Engineer: The target is an Hpt domain-containing protein from the PVC group of bacteria, and the sequence may cover just one domain of it.

Target sequence: MKAPVDVHTMMNQPFNENSNSTGNRMTDDPLSRIEGLDFTRGLYLAAGKRELYAAILTAFLKNNADVVERVREACAVHDMKTATRLVHSLKGAAGTIGAVRLQETSLAAERALSEGEAQAAETEIREIERQMMPLLSQLREALL

The starting design is a 64-residue minibinder: MSLIEMAKKKIEENPGKAEIYFKEFRFIITELAKKGIIDGEQVVQNLEELYELEFEVKQKRKKQ

Computed backbone of the complex, before any changes:
């Protein structure tokens, strides 16, 4: 089977065509109130299944709670390949859950790291941290 | 054989189509979840493994 869809395009845009309204259940869902999370986009990836989306978010929380720490540790020992790999994976995970801005910031961090632009990378990593802290906190409150 | 091992084999057989295969395997993961064949933890695990594979393939192309 061939279904060639660019992962960045798939995670960023096309699922929202002609759909700009949410039902009452979406505005009542605690997950819809999480800042930094495009609930409609993330739910669409989960095939509209709220329980599947909640499970995806729970796994994101468990797998990425320490990602900023791991990136900084890799940078501290000059393991830039590991730092770049970690933000690359975060970029993909953010797209999967509908964290569009986090995905964009992770892409910028990935580029800066892979190009050896230390100051730009640090700027983007600080911004990832600023976005991750409230996102993780809100996910813990809503899911755990 | 895991889904990611299948992706690795496809890419090894035709490295020039690697980005097409990444898109196809992301789609397959989504379809399996939609049909209830894999759960949310399995979706995240497979996607994370696919992203790591994508990174490794990109790194090999840069080193040449």
């Amino acid at each position: 089977m061939k279904a060639p869809v660019d992962v960045h395009t798939m995670m960023n845009q096309p699922f929202n065509e002609n759909s700009n309204s949410t039902g009452n259940r979406m505005t009542d869902d605690p997950l819809s109130r999480i800042e930094g999370l495009d609930f409609t986009r993330g739910l669409y990836l989960a095939a509209g299944k709220r329980e599947l989306y909640a499970a995806i978010l729970t796994a994101f929380l468990k797998n990425n709670a320490d990602v900023v720490e791991r990136v900084r540790e890799a940078c501290a020992v000059h393991d830039m390949k590991t730092a770049t790999r970690l933000v690359h994976s975060l970029k993909g995970a953010a797209g999967t859950i509908g964290a569009v801005r986090l995905q964009e910031t992770s892409l910028a961090a990935e580029r800066a790291l892979s190009e050896g632009e230390a100051q730009a990378a640090e700027t983007e990593i600080r911004e990832i941290e600023r976005q991750m802290m409230p996102l993780l906190s809100q996910l813990r409150e809503a899911l755990l | 054989m895991s889904l990611i091992e299948m992706a690795k084999k496809k890419i090894e057989e035709n490295p020039g189509k690697a980005e097409i295969y990444f898109k196809e395997f992301r789609f397959i993961i989504t379809e399996l979840a939609k049909k209830g064949i894999i759960d949310g933890e399995q979706v995240v695990q497979n996607l994370e493994e696919l992203y790591e594979l994508e990174f490794e393939v990109k790194q090999k192309r840069k080193k040449q």

What does the site look like?

Analyst: It is mostly helical. The target offers a nonpolar patch around Leu45, Ala46, Leu52 and Ile56, and a more polar stretch from Lys81 to Thr96, with Glu110 nearby. The binder meets them with its second and third helices. All structures and outcomes here are computational predictions, with no experimental measurements behind them.

Engineer: Each variant is compared with the working design, the best so far. What happens with tryptophan in place of the binder's Thr30?

Analyst: Predicted binding is much stronger, and this becomes the working design. Threonine, on the second helix, only grazes the target's Leu45. Tryptophan packs against Leu45, Ala46, Ile56 and Thr96. Its broad ring probably covers nonpolar surface that threonine cannot reach, outweighing a lost hydrogen bond from binder Glu48 to target Asn63.

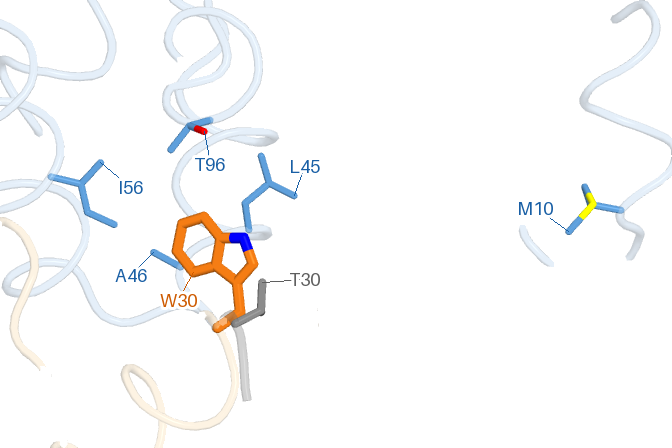
Tryptophan (orange) in place of Thr30 (gray), with target residues Leu45, Ala46, Ile56 and Thr96 in blue. These views use one predicted model apiece and draw its polar contacts as dashes; a bond that most other predictions lack is treated as absent in the text.

Engineer: What about phenylalanine in place of Lys34, with glutamine in place of Glu54?

Analyst: The pair scores below the working design. Phenylalanine keeps lysine's contact with target Ala47 and the backbone hydrogen bond to Lys49, and adds packing against Ala46 and Leu52. Glutamine rests on target His88 as glutamate does, and binder Glu48 regains its bond to Asn63. These contacts do not explain the decline, and neither substitution can be singled out.

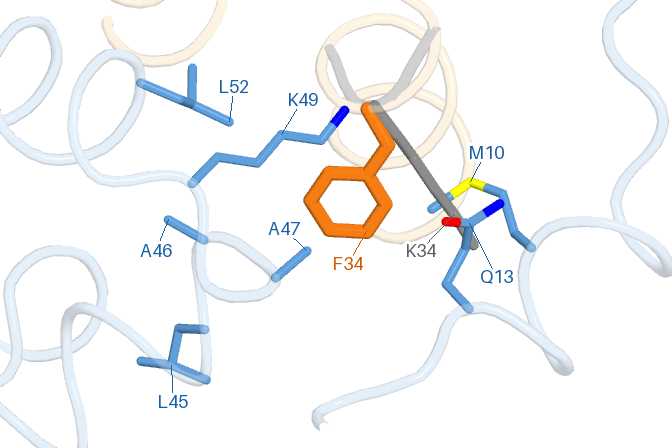
Phenylalanine in place of Lys34 near target Ala46, Ala47, Lys49 and Leu52, with the old binder laid onto the new pose.

Engineer: And tryptophan in place of the binder's Glu52?

Analyst: That is predicted to impair binding severely. Glu52, on the third helix, forms a salt bridge with target Arg85. Tryptophan lies against the arginine but cannot balance its charge, which likely accounts for the loss.

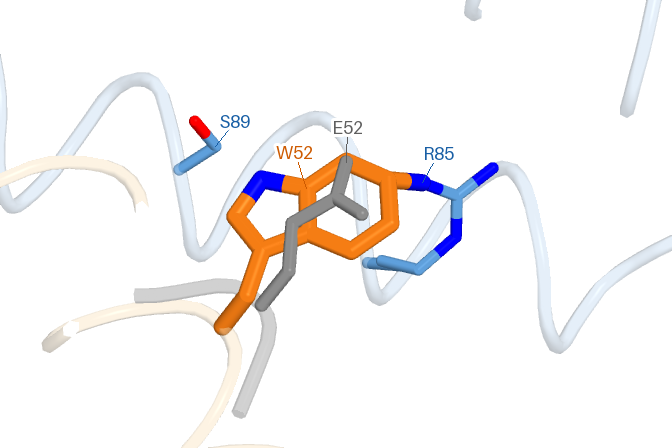
Tryptophan in place of Glu52, with target Arg85 and Ser89.

Engineer: How does alanine in place of Val44 fare?

Analyst: It is computed to be favorable and is carried forward. Valine, on the third helix, packs against target Ile56 and Ala59, while alanine just brushes Ala59. Reduced contact does not itself explain a gain. Alanine suits helices better than valine does, and it may also let the surfaces settle together more easily.

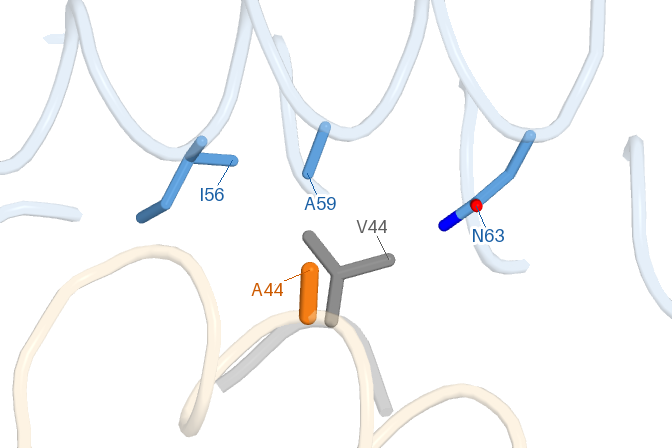
Alanine in place of Val44, with target Ile56, Ala59 and Asn63.

Engineer: Take arginine in place of Trp30, together with leucine in place of Lys58.

Analyst: This variant scores far below the working design. Arginine retains only target Leu45 from tryptophan's contacts. Leucine gives up lysine's salt bridge to target Glu110 and hardly reaches His88. The binder shifts, its Glu54 gaining a hydrogen bond to His88 and its Glu56 losing a salt bridge to Lys81. A charge on the nonpolar patch is a plausible cause, though the two effects are not separated.

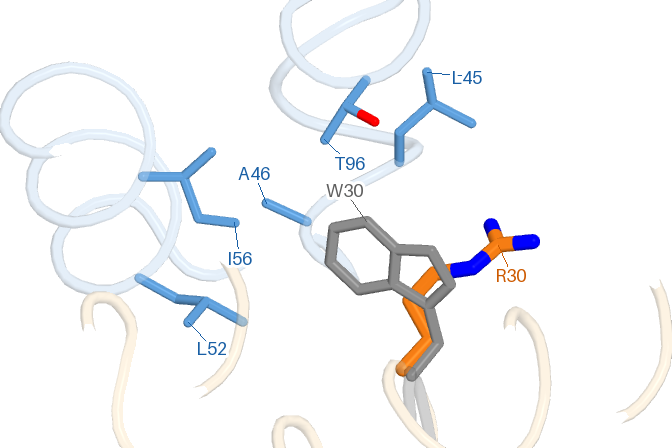
Arginine in place of Trp30, with target Leu45, Ala46, Ile56 and Thr96.

Engineer: What does tyrosine in place of Phe55 do?

Analyst: It is predicted to destabilize the complex greatly. Phenylalanine, on the third helix, sits against target Lys81, Thr84, Arg85 and His88, whose side chains offer carbon surface despite their polar groups. Tyrosine keeps most of that packing and hydrogen-bonds to the Lys81 backbone. Binder Glu54 gains a bond to His88, but Glu56 loses its salt bridge to Lys81. The spot may be too snug for an added hydroxyl.

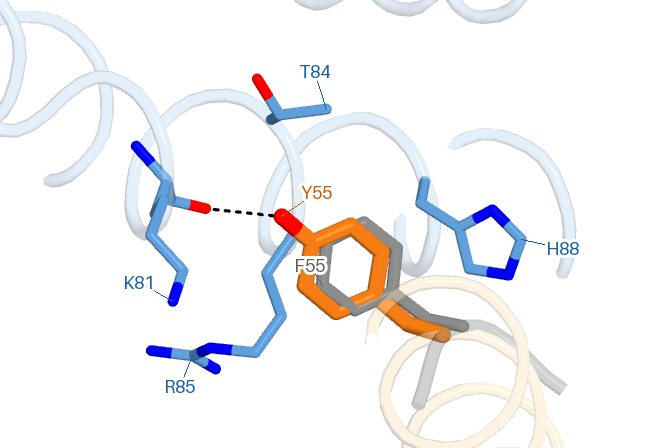
Tyrosine in place of Phe55, with target Lys81, Thr84, Arg85 and His88.

Engineer: And glutamine in place of Phe55?

Analyst: Predicted binding is far weaker. The binder has no reliable placement, so its new contacts cannot be read. A flexible polar side chain presumably cannot reproduce the ring's packing between target Lys81 and His88.

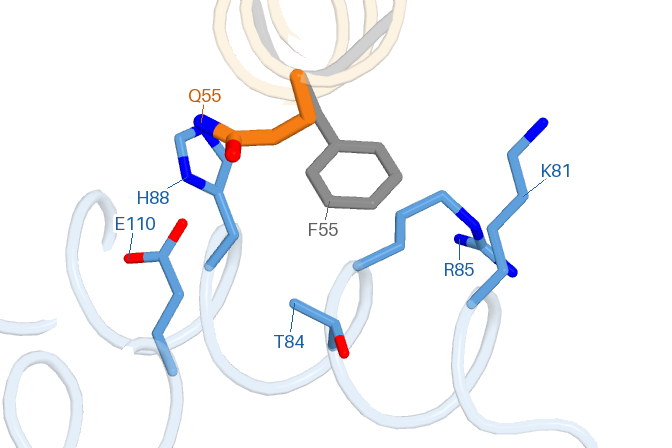
Glutamine in place of Phe55, laid onto the earlier design's pose, with target Lys81, Thr84, Arg85 and His88.

Engineer: What comes of leucine in place of Tyr51?

Analyst: The substitution is computed to be highly unfavorable. Tyrosine, also on the third helix, lies over target Gly92 and hydrogen-bonds to that residue's backbone and to Thr96. Leucine keeps the Gly92 packing and a backbone bond to His88, but has no hydroxyl for the other bonds. The salt bridge from binder Glu56 to Lys81 also goes. These losses may contribute, or leucine's branched shape may fit poorly.

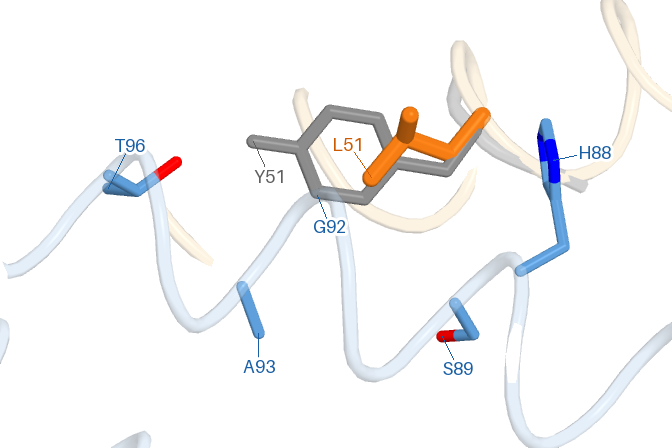
Leucine in place of Tyr51, with target His88, Gly92 and Thr96.

Engineer: Suppose tyrosine in place of Phe55 comes with arginine in place of the binder's Lys62.

Analyst: Together they score far below the working design. Tyrosine again bonds to the target's Lys81 backbone, and binder Glu56 again loses its salt bridge. Lysine only skims target Ser114, and arginine finds no lasting partner. Tyrosine alone already brings a large predicted loss, and arginine does not rescue it.

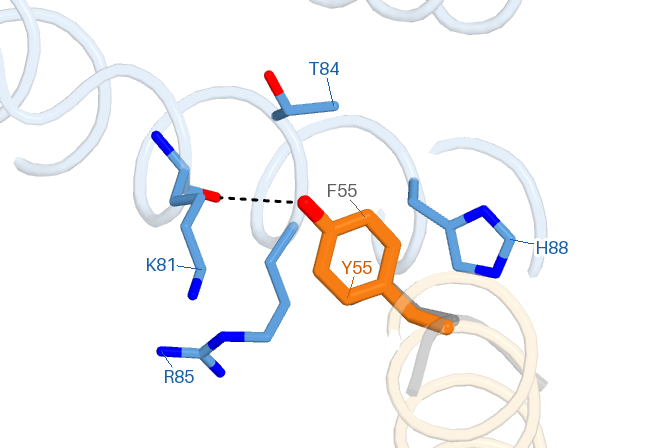
Tyrosine in place of Phe55 in the paired variant, with target Lys81, Thr84, Arg85 and His88.

Engineer: What about alanine in place of both Tyr51 and Glu54?

Analyst: The variant is predicted to impair binding. Position 51 keeps only its backbone bond to target His88, and position 54 goes from packing against that histidine to scarcely meeting it. Binder Glu52 gains packing with Arg85 and a hydrogen bond to Ser89, while Glu56 loses its bridge to Lys81. The trimmed side chains may leave too little contact, but their shares are unknown.

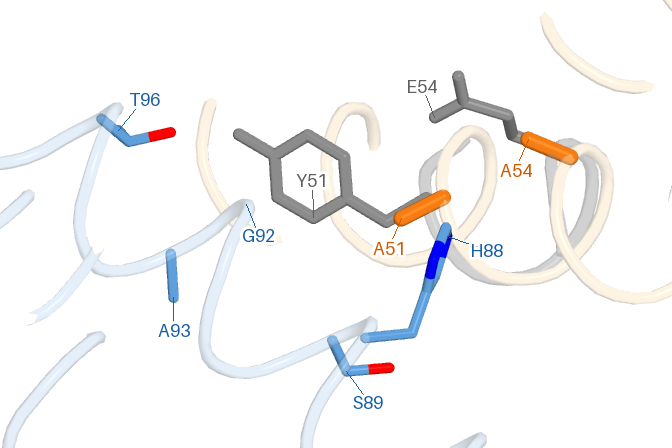
Alanine in place of Tyr51 and Glu54, with target His88, Ser89, Gly92 and Thr96.

Engineer: And lysine in place of both Ala33 and Glu48?

Analyst: Predicted binding is much weaker, and no dependable pose emerges. Ala33, on the second helix, packs against target Leu52, while Glu48 has only a glancing contact with Ser89. Lysine might crowd the leucine, or the added positive charge might suit this lysine- and arginine-bearing site poorly. Either substitution could be responsible.

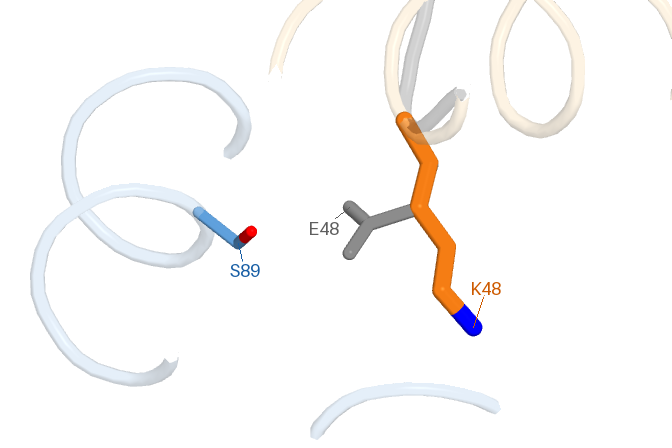
Lysine in place of Glu48, laid onto the earlier design's pose, with target Ser89.

Engineer: How about glutamine in place of Glu48, with tyrosine in place of Glu54?

Analyst: That combination is computed to be unfavorable. Position 48 stays at the fringe of target Ser89, and tyrosine makes less contact with His88 than glutamate does, although binder Gln59 now packs against Lys81. Looser contact with the histidine or the removal of negative charge could each play a part.

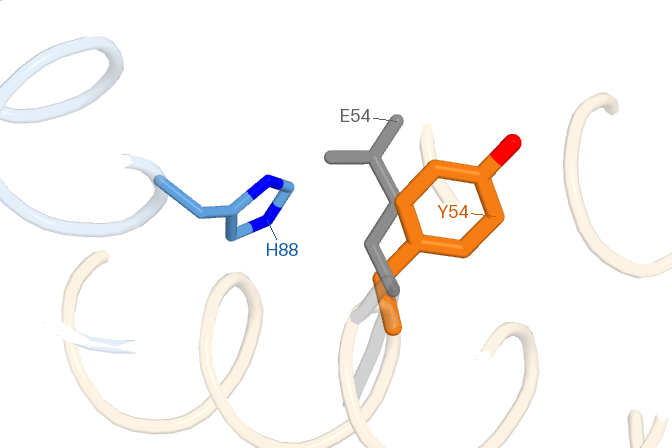
Tyrosine in place of Glu54, with target His88.

Engineer: What happens with tryptophan in place of Val43?

Analyst: It is predicted to destabilize the complex considerably. Valine, on the third helix, packs against target Ile56, and tryptophan extends to Ala46 and Leu52 as well. However, binder Trp30 loses its packing with Leu45, Ala46 and Ile56, gaining a hydrogen bond to the Leu45 backbone instead. The two rings appear to compete for the same patch.

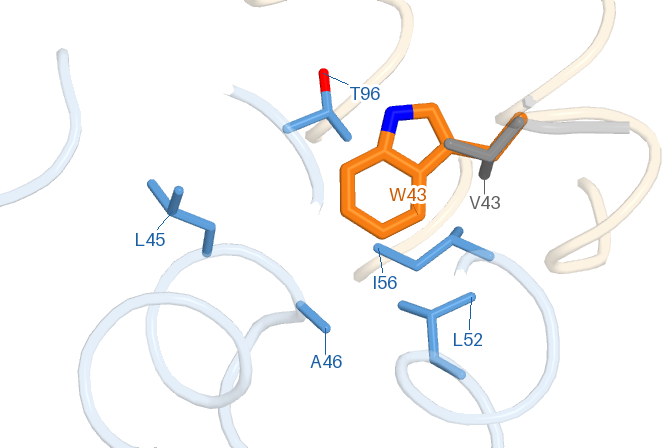
Tryptophan in place of Val43, with target Leu45, Ala46, Leu52 and Ile56.

Engineer: Consider leucine in place of Phe22, with glutamate in place of Lys58.

Analyst: This pair is predicted to improve binding, and both substitutions join the working design. Position 22, on the second helix, has no consistent target contact either way. Lys58 has a salt bridge to target Glu110 but sits near the like-charged Lys91. Glutamate removes both interactions and is itself close to the like-charged Glu110. Binder Glu54 gains a hydrogen bond to His88, but that also appears in variants that score lower. The contacts leave the gain unexplained, and neither substitution can claim it.

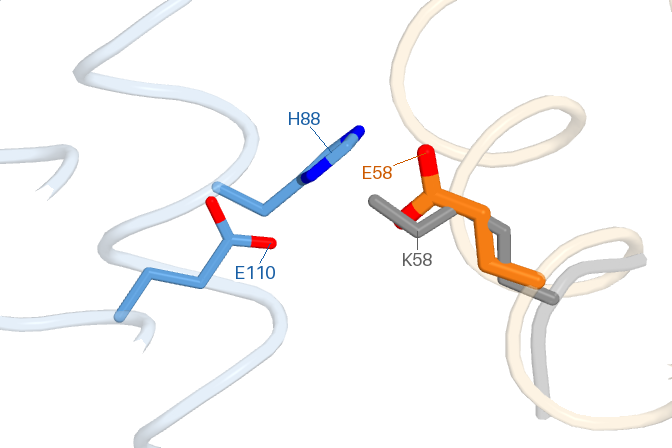
Glutamate in place of Lys58, with target His88 and Glu110.

Engineer: What about methionine in place of Trp30, with valine in place of Gln59?

Analyst: The variant scores below the working design. Methionine only brushes target Leu45 and Ala46, and no longer packs against Ile56 or Thr96. Valine drops glutamine's faint contact with Lys81, while binder Arg26 gains a hydrogen bond to Thr96. Losing the ring is the likelier cause, consistent with threonine and arginine at position 30, though valine may contribute.

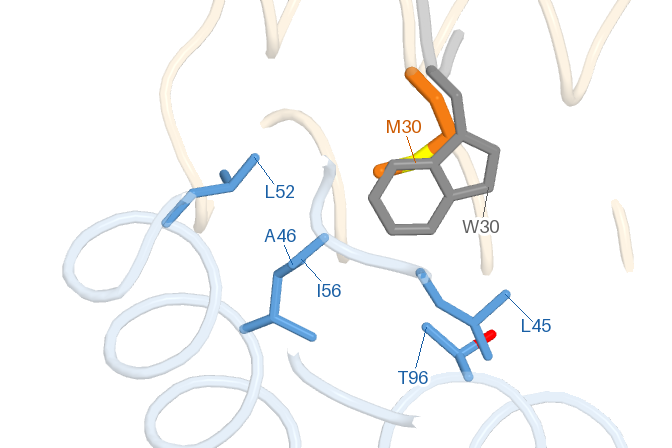
Methionine in place of Trp30, with target Leu45, Ala46, Ile56 and Thr96.

Engineer: And glutamate in place of Lys34?

Analyst: Predicted binding is essentially unchanged, so lysine stays. Both residues pack against target Ala47 and make a backbone hydrogen bond to Lys49, and binder Ala33 now makes one too. A backbone bond needs no particular side-chain charge, which may be why the reversal is tolerated.

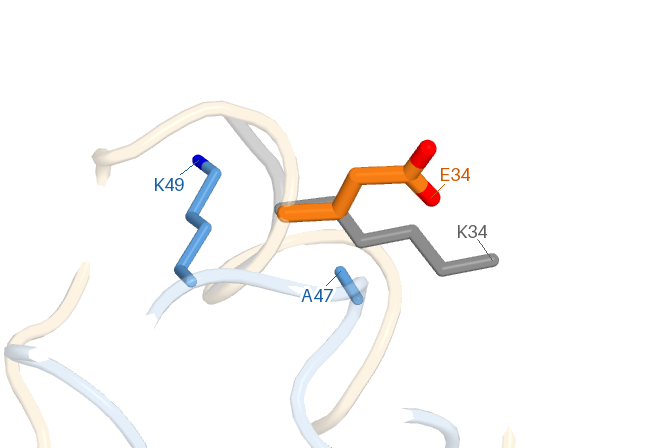
Glutamate in place of Lys34, with target Ala47 and Lys49.

Engineer: What does proline in place of Phe55 do?

Analyst: It is computed to be strongly unfavorable, leaving the binder's position uncertain. Proline removes the ring that rests on target Lys81, Thr84, Arg85 and His88. It also lacks the backbone amide hydrogen that a helix relies on, so it may distort the third helix.

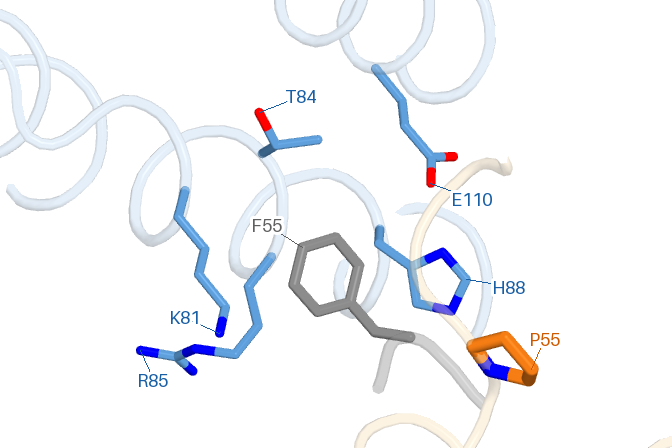
Proline in place of Phe55, laid onto the earlier design's pose, with target Lys81, Thr84, Arg85 and His88.

Engineer: And alanine in place of Lys10, with aspartate in place of Tyr51?

Analyst: The pair scores about level with the working design and is not adopted. Position 10, on the first helix, makes no regular target contact before or after. Aspartate keeps the backbone bond to target His88 but loses tyrosine's packing with Ser89, Gly92 and Ala93 and its hydrogen bonds to Gly92 and Thr96. The contacts do not show why this costs so little. Alanine might compensate, but tyrosine cannot be called indispensable.

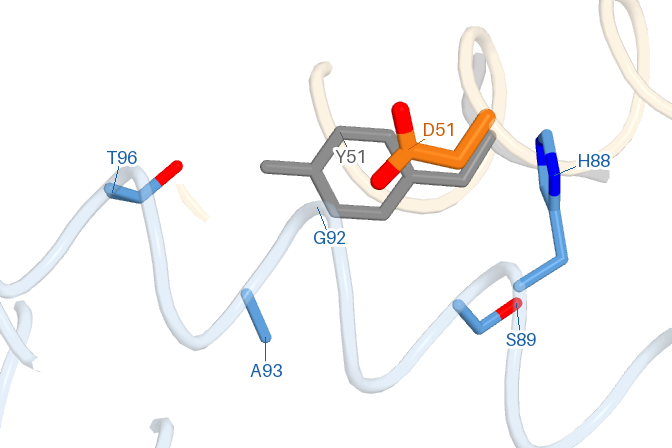
Aspartate in place of Tyr51, with target His88, Ser89, Gly92, Ala93 and Thr96.

Engineer: Which design comes out best overall?

Analyst: The one with leucine in place of Phe22, tryptophan in place of Thr30, alanine in place of Val44 and glutamate in place of Lys58. Its predicted binding is far stronger than the starting design's, and its interface is modelled with confidence.

Its sequence is: MSLIEMAKKKIEENPGKAEIYLKEFRFIIWELAKKGIIDGEQVAQNLEELYELEFEVEQKRKKQ

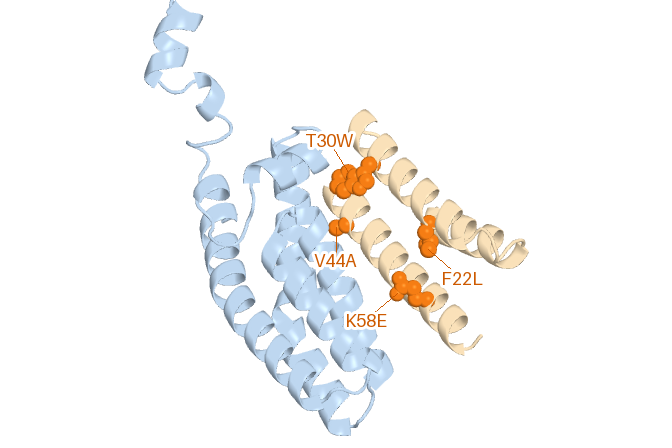
The whole final complex, with the target in pale blue, the binder in pale orange and the side chains that differ from the start as orange spheres.

Engineer: So what does this target want from a binder?

Analyst: The predictions favor tryptophan at binder position 30, covering the target's nonpolar patch, with modest neighbors: alanine at 33 and 44, and valine at 43. They favor phenylalanine at 55 against target Lys81, Thr84, Arg85 and His88, and glutamate at 52 to pair with Arg85.

Tyrosine at binder position 51 and glutamate at 54 are reasonable choices around target His88, although aspartate at 51 is tolerated in one paired variant. Position 34 accepts either charge, and glutamate at 58 is supported only alongside leucine at 22.

The predictions argue against a second bulky ring at 43, tryptophan at 52, leucine at 51, lysines at 33 and 48 together, and tyrosine, glutamine or proline at 55. They favor added contact where it leaves the packing of the binder's Trp30 and Phe55 undisturbed.